Side-chain swaps in a nanobody against ketopantoate reductase

The surface this nanobody covers is mostly helical, with a few loop residues, and mixes aromatic and aliphatic side chains with many glutamates and a little positive charge. It belongs to the C-terminal region of ketopantoate reductase PanE/ApbA from the Terrabacteria group. All structures and outcomes here come from computation, so they are plausible predictions that no experiment has checked.

Target sequence: MLNVGVNQTCMVYGTTYGGVINEEEPHRTFISAMREVIAVANAEGIALSEKELNMYVSLIASLQPDLMPSMAQDRINKKPCEVDAFSGKLIELAERHGLHVPVNRFLNRQAKEIESEYI

Starting nanobody: QVQLVESGGGLVQAGGSLRLSCAASRRTSSIVSMAWFRQAPGKEREFVAKIIWPTGSTTYGDSVKGRFTISRDKGKNTVYLQMDSLKPEDTAVYYCAAGERYSDSNSESLFDYWGQGTQVTVSS

In silico complex, binder last:
């Protein structure tokens, strides 16, 4: 669940774990997307907070900065990815609870747009 | 592979305006940033403006900030540079560039595709 934020962000911006941590716009997008996930998880009765987000950010920052998550790798290889299996479900859950997830909707739409160019 | 074609250059008097266009010849969703650079005779190529394709976020070189505006039309795969309050020192060949990766940096080395350039001449 938490991996979807880093995967989608890296795919859309054509960047890496280091980029999502250190480059201004991808970092902001990544953090905002993760905060939306936390809000939806809490509405579903799963206790997540800024503490878990900070631990996850620290984990990502500890990875080799030039490595790419699987969705960013799939973009380079022009392979379909599983964006709907993750952010699509998040968007569905948000709608049931009347929550707005504009960053995740943006990332989902951009990932689908990128995939449509593979054909 | 992306081919970039600039247009809209020409001769204009100081204080005037021009609008440059850069069209991508083949659509590709792999482009993350598009930018304008310029090169005056005898000078190194200089960053002018950048737009982040997915978000529309913009960055400007100090010498053009407040006078130039970069924008995009995703439906036409085109980026624009609106140049207002033109000065003779804006005279240069203007190049469109595109990159497949995000960076906070505006270095030429971060851009993978380049157009052939369009001449802008600002007379006093």
């Amino acid at each position: 669940m938490l991996n979807v934020g880093v995967n989608q962000t890296c795919m859309v911006y054509g960047t890496t774990y280091g980029g999502v941590i250190n480059e201004e716009e991808p970092h902001r997008t990544f953090i905002s997307a993760m905060r939306e996930v936390i809000a939806v998880a809490n509405a579903e009765g799963i206790a997540l907070s800024e503490k878990e987000l900070n631990m996850y950010v620290s984990l990502i920052a500890s990875l080799q900065p030039d490595l790419m998550p699987s969705m960013a790798q799939d973009r380079i290889n022009k392979k379909p990815c599983e964006v709907d299996a993750f952010s699509g479900k998040l968007i569905e859950l948000a709608e049931r609870h009347g929550l707005h997830v504009p960053v995740n909707r943006f990332l989902n739409r951009q990932a689908k747009e990128i995939e449509s160019e593979y054909i | 592979q992306v081919q970039l074609v600039e247009s809209g250059g020409g001769l204009v008097q100081a204080g005037g305006s021009l609008r440059l266009s850069c069209a991508a010849s083949r659509r590709t969703s792999s482009i993350v940033s598009m930018a304008w650079f310029r090169q005056a005779p005898g000078k190194e190529r200089e960053f002018v403006a950048k737009i982040i394709w997915p978000t529309g976020s913009t960055t400007y070189g100090d010498s053009v900030k407040g006078r130039f505006t970069i924008s995009r039309d995703k439906g036409k795969n085109t980026v624009y540079l609106q140049m207002d309050s033109l000065k003779p020192e804006d005279t240069a060949v203007y190049y469109c560039a595109a990159g497949e990766r995000y960076s906070d940096s505006n270095s030429e080395s971060l851009f993978d595709y380049w157009g052939q350039g369009t001449q802008v001449t600002v007379s006093s």

Numbering runs sequentially along each chain, not by an antibody scheme, and residues belong to the binder unless marked as the target's. At the start, CDR1 lies by target Y13, R75 and E117, CDR2 covers the area around target V12 and E25, and CDR3 reaches target Y13, G14 and E23 to P26. Framework K74 meets target Q110 and E113. Each mutant is compared with the parent, the best design so far.

1. What does T55S + R101G + S109G do to the starting design? Prediction: It underperforms badly in silico. In the parent, T55 in CDR2 touches target Y13 and F106 and hydrogen-bonds to target E25. In CDR3, R101 rests against target G14, while S109 has no lasting contact. The mutant cannot be placed reliably on the target, so no single swap can be blamed.

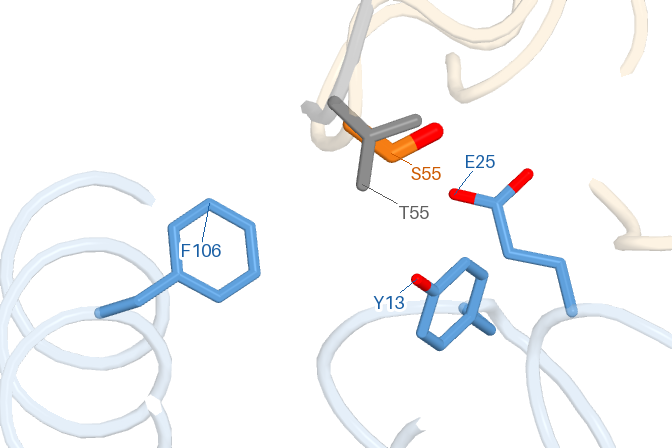
T55S is overlaid on the parent's pose near target Y13, E25 and F106, with the old side chain gray, the new one orange and target residues blue. These views use one predicted model apiece and draw its polar contacts as dashes; the text goes by what most predictions agree on, which may be fewer bonds.

2. How does S29W + P54V fare? Prediction: The pair is predicted to strengthen binding and becomes the parent. S29 in CDR1 lay against target E117, with a backbone hydrogen bond to target R75. Tryptophan keeps both contacts, adds a backbone bond to target E117 and spreads over target R75, K78 and Y118. V54 in CDR2 keeps proline's contact with target V12 but not target Q110, and S30 and Y102 lose backbone bonds. The broad indole plausibly suits the long side chains around it, though neither swap is tested alone.

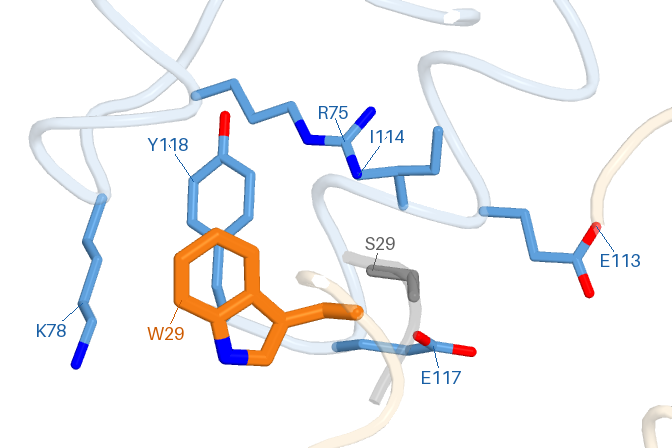
S29W is shown among target R75, K78, E117 and Y118.

3. What follows from V54I + Y102F + D104E? Prediction: A large predicted loss. In the parent, V54 touches target V12, and Y102 in CDR3 nestles among target Y13, E23, E25 and P26. Nearby, D104 hydrogen-bonds to the backbone of target E24 and, through its own backbone, to target E23. Each swap is conservative, yet no dependable pose remains, suggesting that at least one of these sites needs an exact fit.

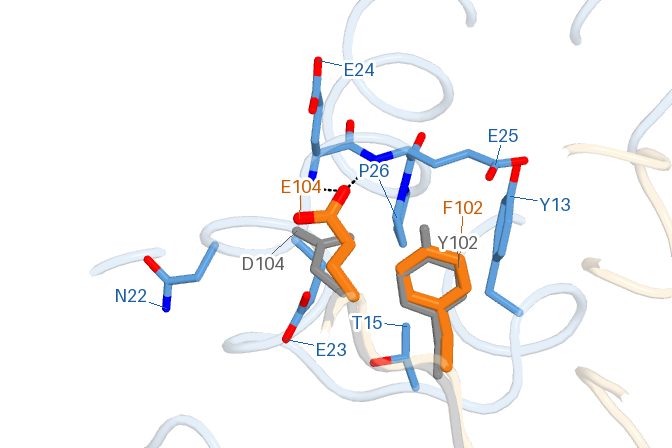
Y102F + D104E appears beside target Y13 and E23 to P26.

4. How does I31R + D104F compare with the parent? Prediction: It is predicted to destabilize the complex severely. I31 in CDR1 only grazes target R75, and arginine there could bring like charges together. Phenylalanine cannot supply the side-chain bond from D104 to the backbone of target E24. Either might matter, but the mutant's placement is too uncertain to tell.

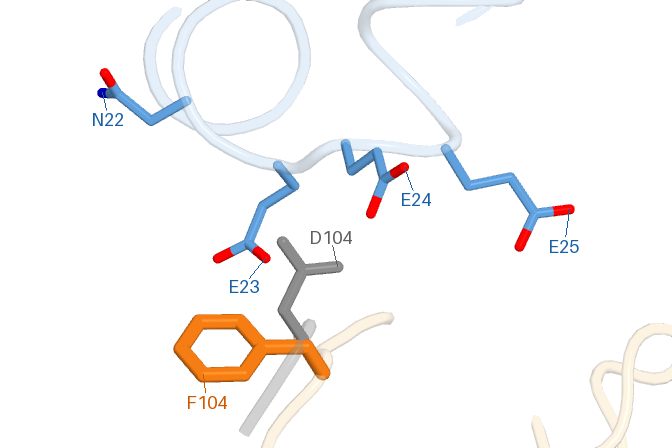
D104F is drawn with target N22 to E25.

5. What is the effect of W29S + V32A + D104P? Prediction: Binding is predicted to weaken sharply. Serine gives up the indole that covers target K78 and Y118, alanine shortens a CDR1 side chain touching target Y13, and proline removes the carboxylate by target E24 while restricting the backbone. With several contact sites altered, no clear binding mode emerges.

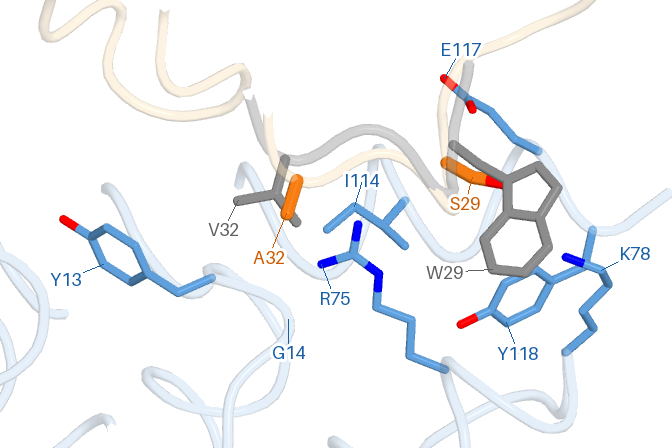
W29S + V32A is shown near target Y13, R75, K78, E117 and Y118.

6. Where does I31S + V54K leave the design? Prediction: It underperforms by a wide margin in silico. Position 31 still only brushes target R75. K54 trades contact with target V12 for a salt bridge to target E113, a hydrogen bond to target Q110 and contact with target I114, and S30 and Y102 regain backbone bonds. However, K74 loses its bond to target Q110, T55 leaves target Y13, and W29 no longer rests on target R75. The new lysine may compete with K74 for partners, so added polar contacts need not help.

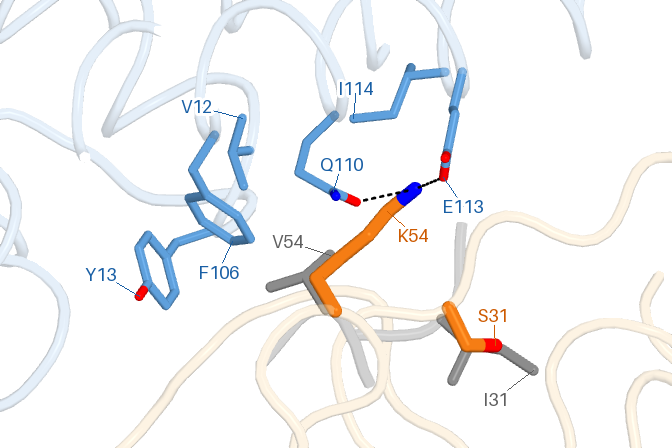
V54K + I31S appears with target V12, Q110, E113 and I114.

7. What happens with T55S + E100G + S109G? Prediction: A predicted gain, and all three swaps are carried forward. S55 keeps the hydrogen bond to target E25 but gives up threonine's contacts with target Y13 and F106. I52 and V54 now reach target Y13, perhaps because serine leaves room, and T28 bonds to target E117, although W29 lies less closely against target R75. Positions 100 and 109 make little or no contact before or after. Mutant 1 shared T55S + S109G, which casts suspicion on its R101G, though its parent also differed.

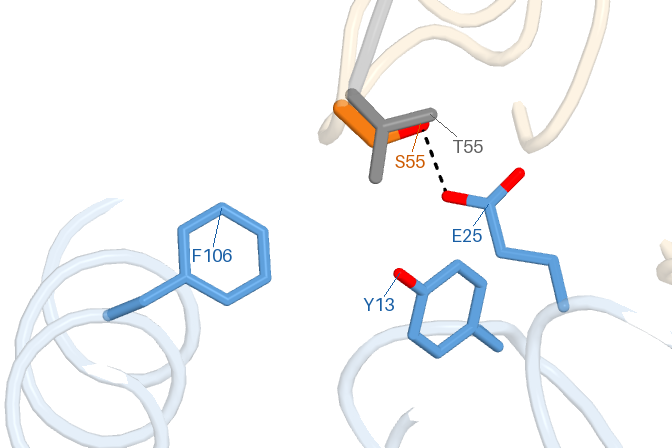
T55S is shown beside target Y13, E25 and F106.

8. How does the complex respond to S55D + Y102W? Prediction: The swaps are predicted to destabilize it greatly. S55 hydrogen-bonds to target E25, so aspartate would face a like charge. Y102, now also joined backbone to backbone with target G14, occupies a site by target Y13 and P26 that may not accommodate an indole. Both reasons are inferences, since the mutant has no trustworthy pose.

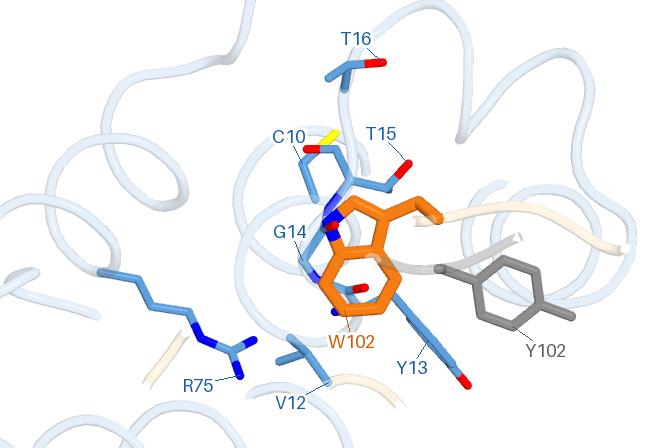
Y102W is overlaid on the parent's pose near target V12 to T16 and R75.

9. What comes of V54T + Y102H? Prediction: A steep predicted loss. T54 stays against target V12 and Q110 but leaves target Y13. H102 retains target Y13, E23 and P26, losing contact with target E25 and the backbone bond to target G14. Both replacements are more polar, and they appear to cover this patch less well.

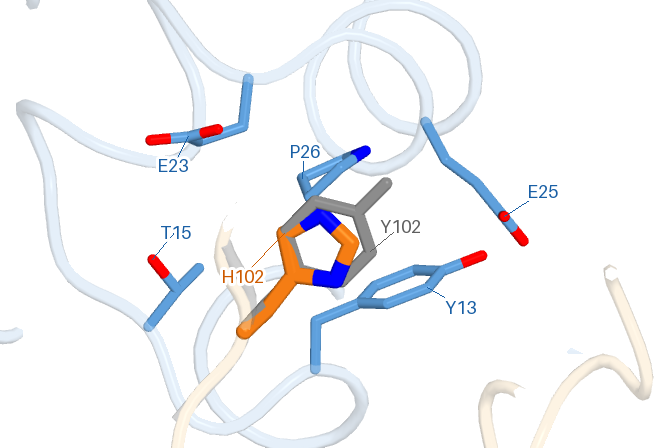
Y102H is drawn among target Y13, E23, E25 and P26.

10. What does W29Q + S30D change? Prediction: It is predicted to weaken binding. Q29 keeps the same partners as tryptophan, while D30 exchanges a faint touch on target R75 for a salt bridge to target K78. R27 gains contact with target E117, but Y102 loses its backbone bond to target G14. Glutamine probably buries less nonpolar surface, and a salt bridge at the rim may not repay that.

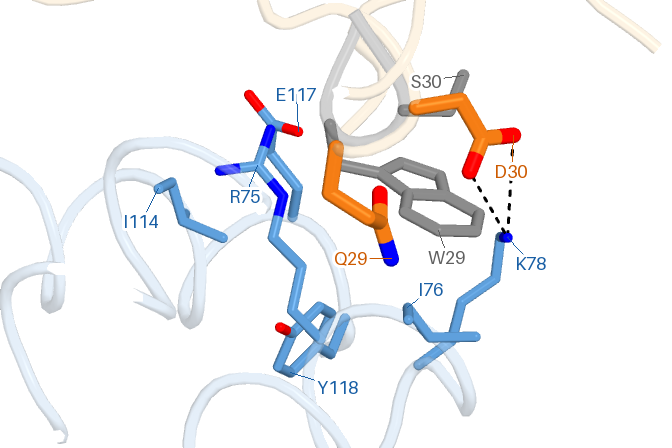
W29Q + S30D appears with target R75, K78, E117 and Y118.

11. How does S30L + S103R perform? Prediction: It outperforms the parent in silico and replaces it. Position 30 in CDR1 only skims target R75, and position 103 in CDR3 only skims target E23, both before and after. Arginine may complement the acidic surroundings, but the contacts do not explain the gain.

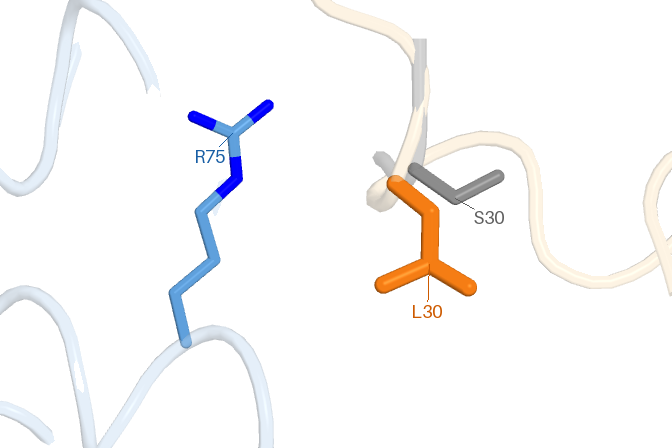
S30L is shown next to target R75.

12. What results from S57I + Y102Q? Prediction: Much weaker binding is predicted. Isoleucine cannot make the hydrogen bond from S57 in CDR2 to target E25, and glutamine lacks the ring that Y102 sets against target Y13 and P26. Either loss could explain why the mutant finds no convincing position.

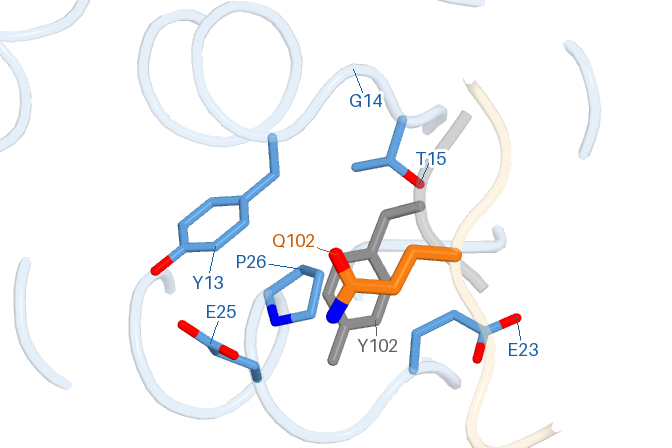
Y102Q is overlaid on the parent's pose by target Y13, G14, E23, E25 and P26.

13. What about I52Y + D104Y? Prediction: The mutant underperforms heavily in silico. I52 in CDR2 sits against target Y13, where tyrosine may be too bulky. A tyrosine at 104 is unlikely to reproduce aspartate's short reach to the backbone of target E24. The modelled complex is too uncertain to show new contacts.

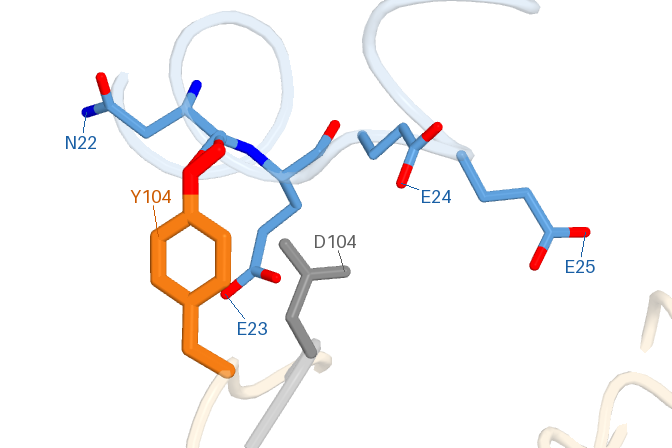
D104Y is drawn beside target N22 to E25.

14. How does R101W + R103S turn out? Prediction: A large predicted loss. R101 makes only glancing contact with target G14, T16 and D66, whereas tryptophan settles against target G14, T15, M68 and I76. Position 103 remains marginal to target E23. The contacts do not account for the result, but removing two positive charges near an acidic surface may.

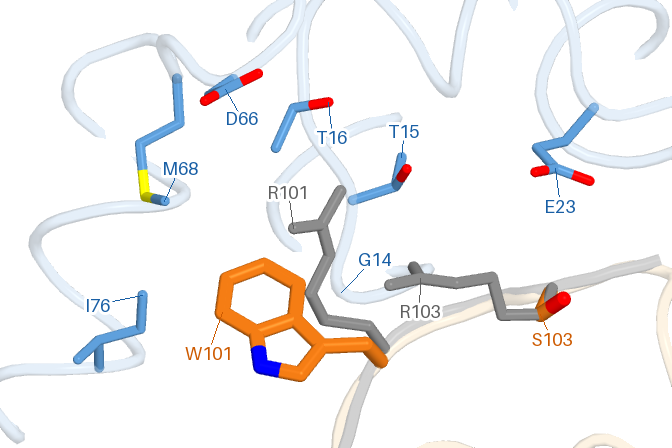
R101W + R103S appears with target G14, T15, E23, D66, M68 and I76.

15. What does V32D + S57E do? Prediction: It is predicted to destabilize the complex markedly. V32 lies against target Y13 and G14, where aspartate would probably bury a charge. Glutamate at 57 puts an acid where serine bonded to target E25. No reliable arrangement is found for the mutant.

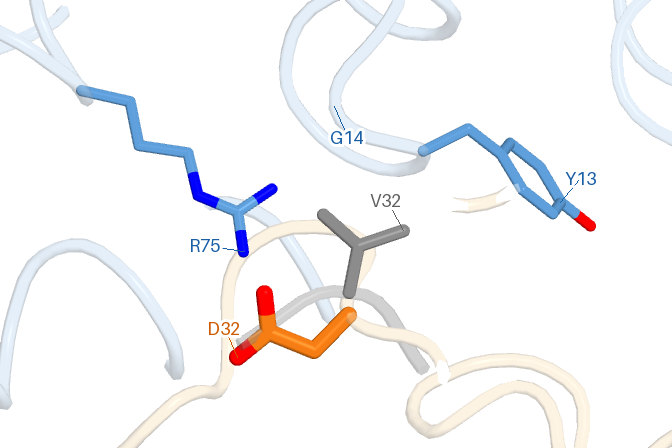
V32D is overlaid on the parent's pose near target Y13, G14 and R75.

16. How does R101S + D104P compare? Prediction: The predicted loss is severe. Serine removes a charge loosely associated with target G14, T16 and D66, and proline cannot bond to the backbone of target E24 as D104 does. As with the earlier mutant containing D104P, the pose is unresolved, and again the proline is not tested alone.

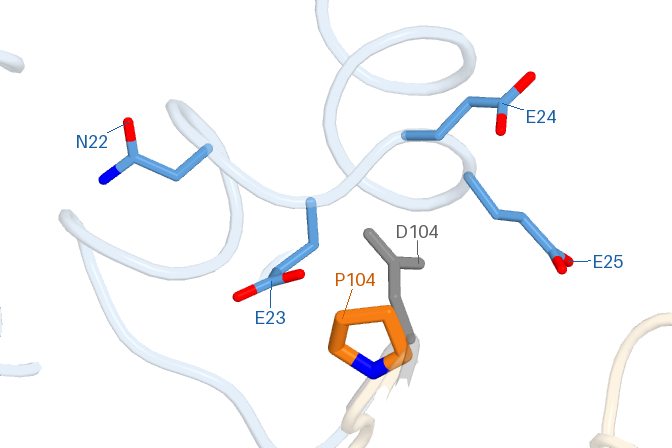
D104P is shown with target N22 to E25.

17. What is the outcome of V54E + D104L? Prediction: The pair is predicted to weaken binding greatly. V54 by now contacts target V12, Y13, F106 and Q110, a largely nonpolar patch likely to disfavor glutamate. Leucine relieves the like-charge pairing of D104 with target E23 but forfeits the side-chain hydrogen bond. The mutant has no well-defined placement that could separate these effects.

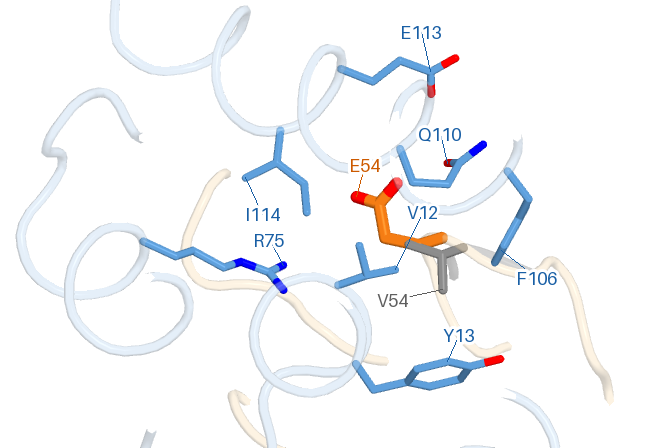
V54E is drawn among target V12, Y13, F106 and Q110.

The best design is mutant 11, which carries S29W + S30L + P54V + T55S + E100G + S103R + S109G. It far outperforms the start in silico, and its interface is modelled with confidence.

Final nanobody: QVQLVESGGGLVQAGGSLRLSCAASRRTWLIVSMAWFRQAPGKEREFVAKIIWVSGSTTYGDSVKGRFTISRDKGKNTVYLQMDSLKPEDTAVYYCAAGGRYRDSNSEGLFDYWGQGTQVTVSS

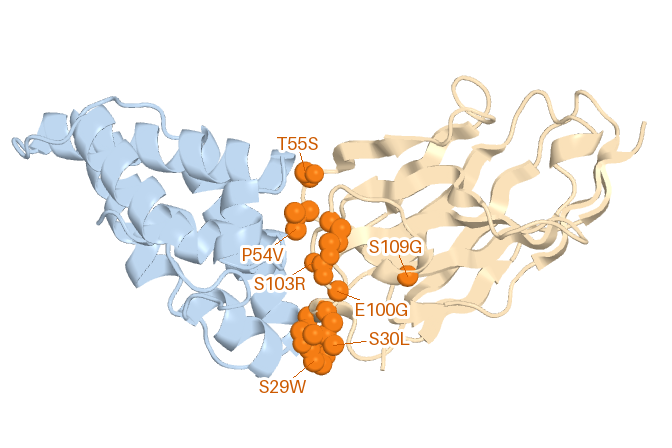
The final complex has the target in pale blue, the binder in pale orange and side chains that differ from the start as orange spheres.

The predictions favor a binder that surrounds target Y13 with compact nonpolar side chains at V32, I52 and V54, together with the ring of Y102. On one flank they favor a large aromatic at 29 against target K78, E117 and Y118, supported by hydrogen bonds from T28 and the CDR1 backbone, with K74 pairing with target Q110 and E113. On the other they favor small hydroxyl side chains at 55 and 57 for target E25, and aspartate at 104 for the backbone of target E24, despite the nearby negative charge. Arginines at 101 and 103 seem worth keeping even with little direct contact.

Because swaps always come in groups, the cautions are inferences too. The predictions argue against acids at 55 or 57, charge at 32 or 54, and even conservative replacements for Y102 or D104. They also suggest that a new salt bridge or extra packing is no gain in itself when it costs existing contacts or complementary charge.